# Nanobody variants against a Methylobacillus PEP-CTERM protein

The target is a PEP-CTERM protein-sorting domain-containing protein from Methylobacillus.

Target sequence: MNILKSVLVPAAFLVAASSASAADVIDLGELNAGVNTYVDTVAVGAFSTNYTFSLADLSSANFSLTNVEHSNGGISVFNFSNLSYQLYDASNNWLAGAVAGGEFSFANLAAGDYYLTVSGIANGVAGGVYTGSITVAAVPEPSSVAMLLIGFAALGAVARRRNSKL

Starting nanobody, numbered sequentially along the chain: QVQLVESGGGLVQAGGSLRLSCAASGFTGSIDQMGWYRQAPGKQRELVAAINSDGLIIYADFVEGRFTISRGNAKNTVYLQMNSLSVEDTAVYYCATLIRLAPRVRRLYWGQGTQVTVSS

All structures and binding outcomes here are computed predictions, not measurements.

## 1. R106->W

The swap R106->W, in the binder's CDR3, is predicted to weaken binding. The arginine forms a salt bridge with target D40, rests against I26, and pairs its backbone with V25 and D27. Tryptophan cannot supply the charge, which may explain the loss, but the variant cannot be placed reliably, so its contacts are unknown. The starting sequence remains the working design.

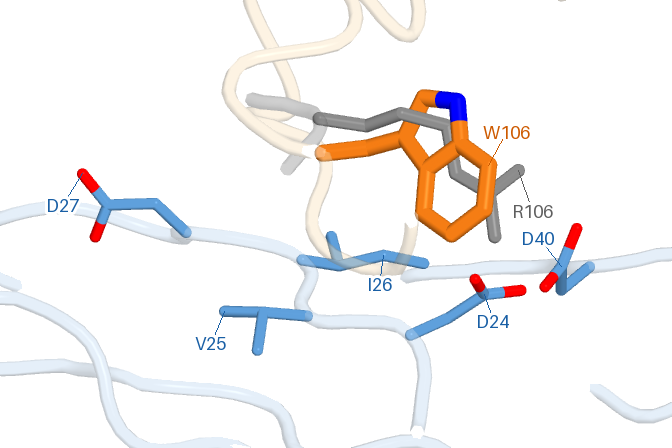
R106->W laid onto the earlier design's pose, with the old side chain gray, the new one orange, and target D24, V25, I26, D27 and D40 blue. Throughout, dashed lines are the polar contacts of just the one model drawn; the discussion ignores those that don't recur across predictions.

## 2. Q33->I

In CDR1, Q33->I is predicted to be helpful. Glutamine only grazes target V39, D40 and T41, whereas isoleucine settles against V39 and D40, probably because a nonpolar side chain suits the valine. Binder Y37 also gains a hydrogen bond to the target's V39 backbone, while binder I58 loses touch with T41. The working design takes I33.

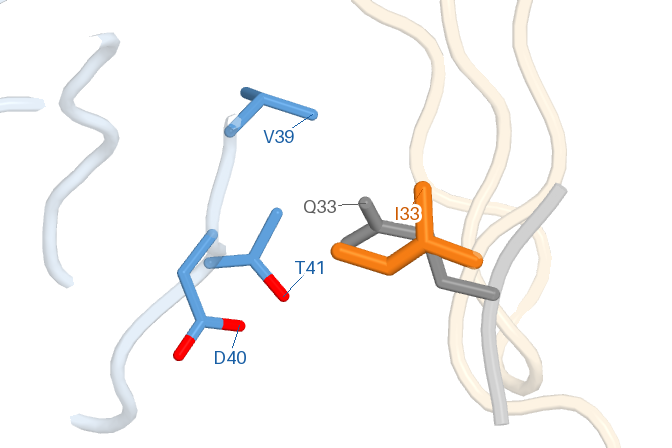
Q33->I beside target V39, D40 and T41.

## 3. L98->V

Shortening a CDR3 side chain with L98->V is predicted to be harmful. Leucine reaches target I26, but valine makes no lasting contact and seems too short to span the gap. Binder I58 regains target T41, while binder Y37 loses its hydrogen bond to V39. L98 stays.

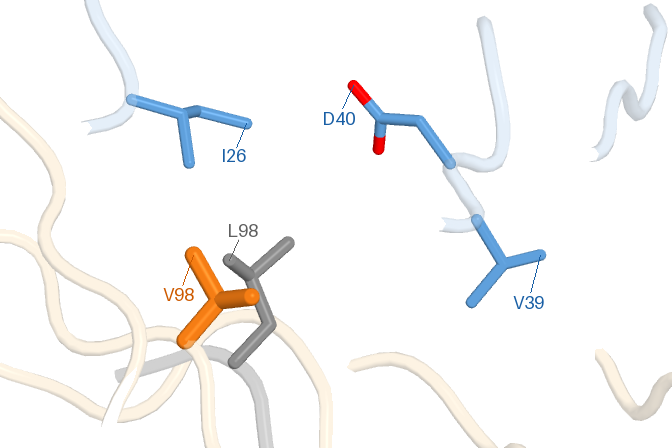
L98->V with target I26, V39 and D40.

## 4. L108->Q

This step, L108->Q in CDR3, is predicted to strengthen binding. Glutamine keeps leucine's backbone pairing with target D27 and its contacts with L28 and Y38, and adds a hydrogen bond to the T37 backbone. That bond, which a leucine side chain cannot make, may outweigh the losses elsewhere: binder Y37 leaves target V39, and binder W110 leaves target T37. Q108 is carried forward.

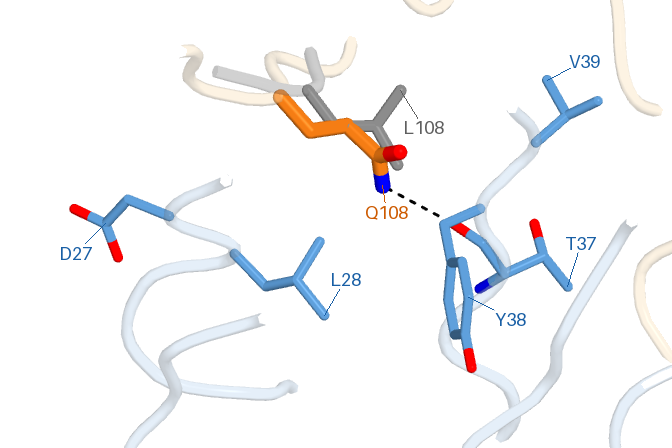
L108->Q among target D27, L28, T37, Y38 and V39.

## 5. L98->W

The swap L98->W is predicted to weaken binding greatly. Leucine lies against target I26, but the tryptophan variant has no dependable placement to compare with it. The fused rings may simply be too bulky for this site. The working design keeps L98.

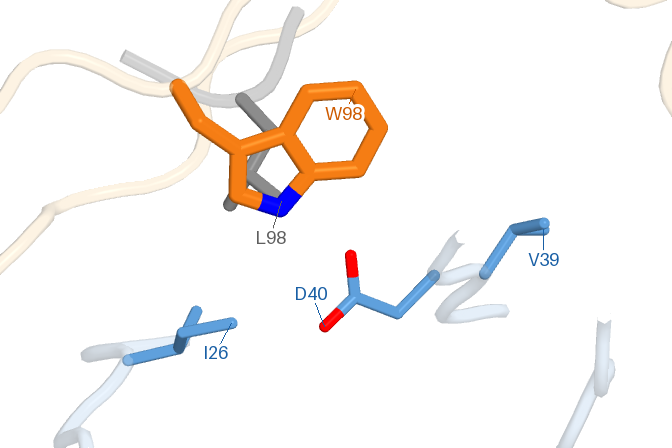
L98->W near target I26, V39 and D40.

## 6. I33->L

Back in CDR1, I33->L is predicted to be harmless, with no clear gain. Leucine holds target V39 but gives up D40, while binder Y37 picks up V39 and binder I58 picks up F78. Either isomer appears to offer the valine enough nonpolar surface. I33 is retained.

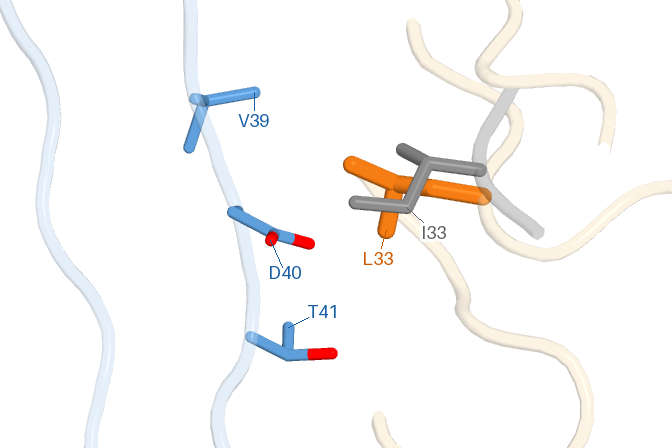
I33->L alongside target V39, D40 and T41.

## 7. V105->Y

Binding is predicted to strengthen with V105->Y in CDR3. Valine merely brushes target V25. Tyrosine lies against both V25 and D27 and hydrogen-bonds to D27, so the benefit plausibly comes from a longer side chain that combines a broad ring with a polar tip. Y105 joins the working design.

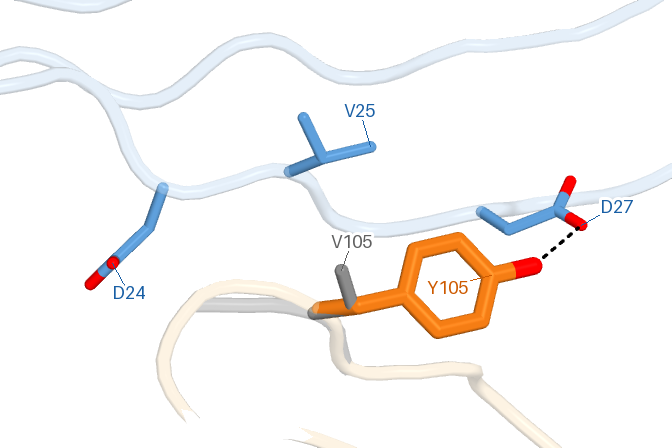
V105->Y with target D24, V25 and D27.

## 8. I58->V

The CDR2 swap I58->V is predicted to leave binding about the same. Isoleucine touches target V129, and valine keeps that contact while also meeting F78. This hydrophobic patch seems to accept either branched side chain. I58 stays.

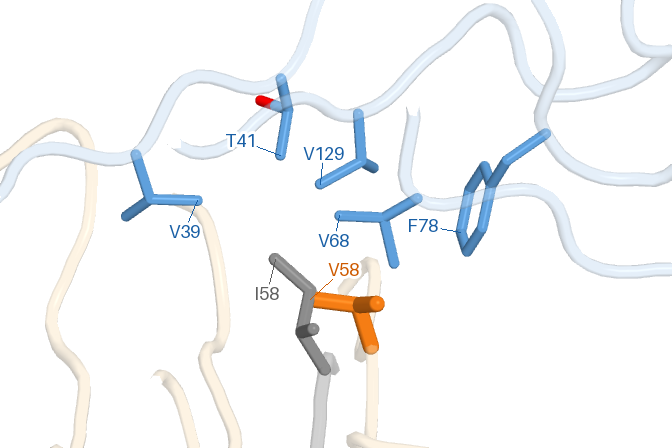
I58->V amid target V39, T41, V68, F78 and V129.

## 9. R106->I

The swap R106->I is predicted to be very harmful. In the working design, R106 now forms salt bridges with both target D24 and D40, besides touching I26 and pairing with the backbone of V25 and D27. With isoleucine, the binder shifts: residue 106 instead pairs with the target's T37 backbone and touches V39, and framework Q44 loses target V35. The arginine's charge probably helps hold CDR3 in register, and R106 is kept.

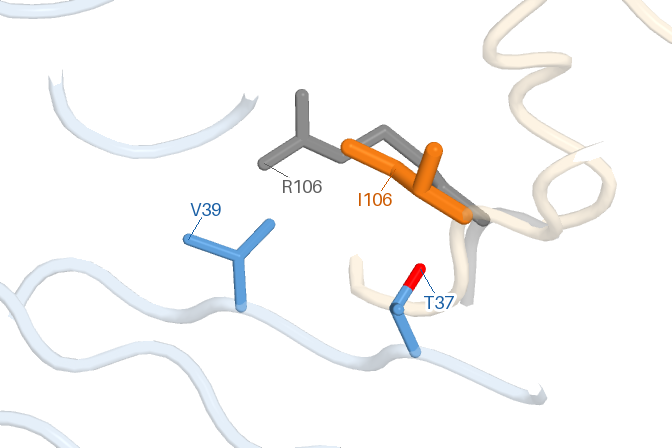
R106->I near target T37 and V39, with the old binder laid onto the new pose.

## 10. R106->K

Keeping the charge with R106->K is predicted to weaken binding. Lysine preserves the backbone pairing, the contact with target I26 and the salt bridge to D24, but loses the bridge to D40. Binder D32 also ends up near target D40, an acid beside an acid. Arginine's broad guanidinium group can apparently serve both target aspartates where lysine's amine cannot. The working design is unchanged.

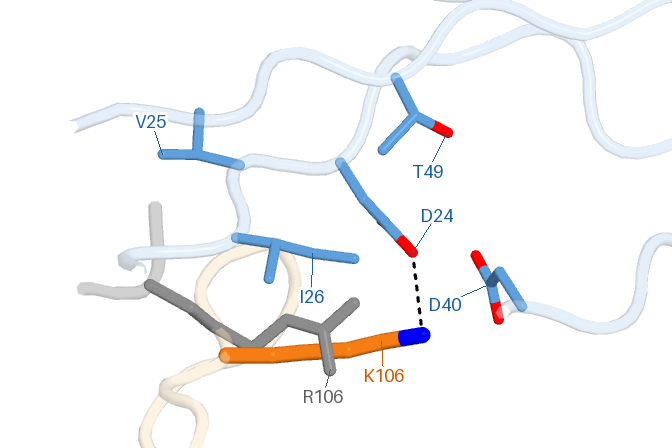
R106->K with target D24, V25, I26, D40 and T49.

## 11. R104->L

Elsewhere in CDR3, R104->L is predicted to be harmless. Arginine leans on target A22, leucine leans on D24, and both pair with the V25 backbone. The main chain may therefore matter more here than the charge. With no gain from the swap, R104 remains.

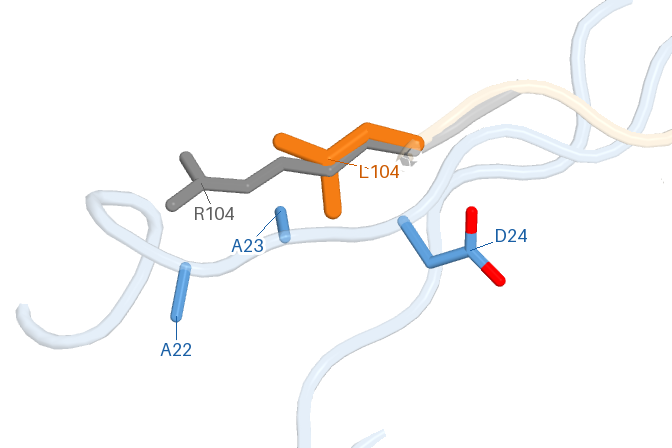
R104->L beside target A22, A23 and D24.

## 12. L98->H

Little change in binding is predicted for L98->H. Like leucine, histidine reaches target I26, which suggests that its single ring fits the space. Binder R104 gains a hydrogen bond to the target's A22 backbone and a salt bridge with D24, without evident benefit. The swap is not carried forward.

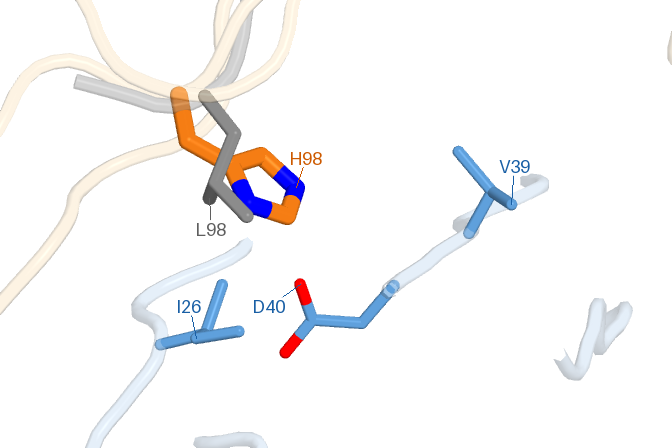
L98->H near target I26, V39 and D40.

## 13. L98->Y

At the same position, L98->Y is predicted to be helpful. Tyrosine keeps the contact with target I26, extends to V39 and hydrogen-bonds to the V39 backbone. Binder D32 comes close to the like-charged target D40, and binder R104 gains the same bonds as in step 12. Because those bonds brought no benefit there, tyrosine's own contacts are the likelier cause. Its shape seems to give the reach that valine lacks without tryptophan's width. The working design takes Y98.

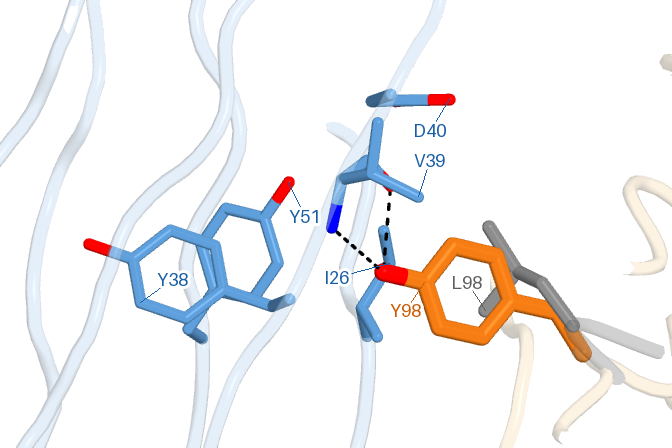
L98->Y among target I26, Y38, V39, D40 and Y51.

## 14. R107->K

The CDR3 swap R107->K is predicted to be neutral. Both side chains lie against target D27 and form a salt bridge with it. Lysine seems sufficient for this lone aspartate, unlike the pair that binder position 106 faces. R107 is retained.

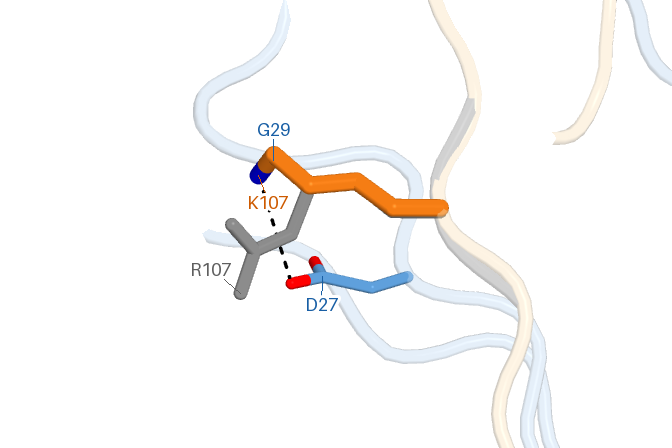
R107->K with target D27 and G29.

## 15. R106->L

Binding is predicted to weaken sharply with R106->L. Leucine keeps the backbone pairing with target V25 and D27 but loses the salt bridges to D24 and D40 and the contact with I26. The binder shifts, its Y37 leaves target T37, and its R107 no longer rests against D27. Binder D32 moves away from target D40, but that relief apparently cannot make up for the missing arginine. R106 stays.

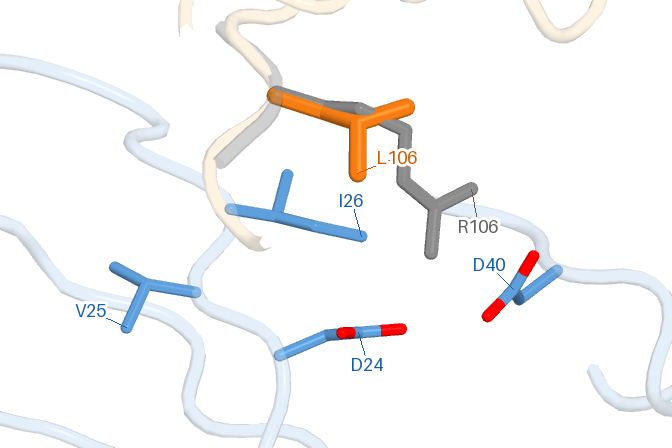
R106->L near target D24, V25, I26 and D40.

## The resulting design and what the target favors

The best design carries Q33->I, L98->Y, V105->Y and L108->Q. It is predicted to bind far better than the start, and its interface is modelled with confidence.

Final sequence: QVQLVESGGGLVQAGGSLRLSCAASGFTGSIDIMGWYRQAPGKQRELVAAINSDGLIIYADFVEGRFTISRGNAKNTVYLQMNSLSVEDTAVYYCATYIRLAPRYRRQYWGQGTQVTVSS

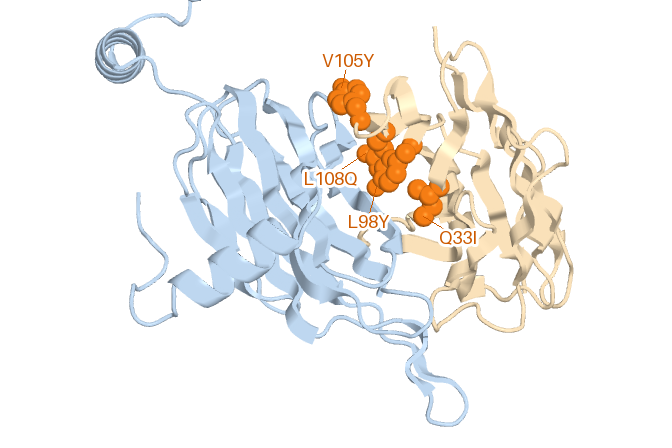
The whole final complex, with the target pale blue, the binder pale orange, and the changed side chains I33, Y98, Y105 and Q108 as orange spheres.

The predictions favor a binder whose CDR3 runs along the target's V25 to D27 strand, pairing backbones through binder positions 104, 106 and 108. Arginine is the favored side chain at 106, where it bridges target D24 and D40. Around it, the helpful CDR3 side chains combine close contact with a hydrogen bond: tyrosine at 98 for target I26 and V39, tyrosine at 105 for V25 and D27, and glutamine at 108 for L28 and T37.

Other binder positions appear more permissive. Isoleucine or leucine suits 33, although I33 is not among the final complex's steady contacts. Position 58 accepts isoleucine or valine against target V129, 104 accepts arginine or leucine, and 107 accepts arginine or lysine opposite target D27.

The predictions disfavor a side chain as short as valine or as bulky as tryptophan at binder position 98. They also disfavor every replacement tried for R106, including lysine and tryptophan, and most strongly isoleucine and leucine.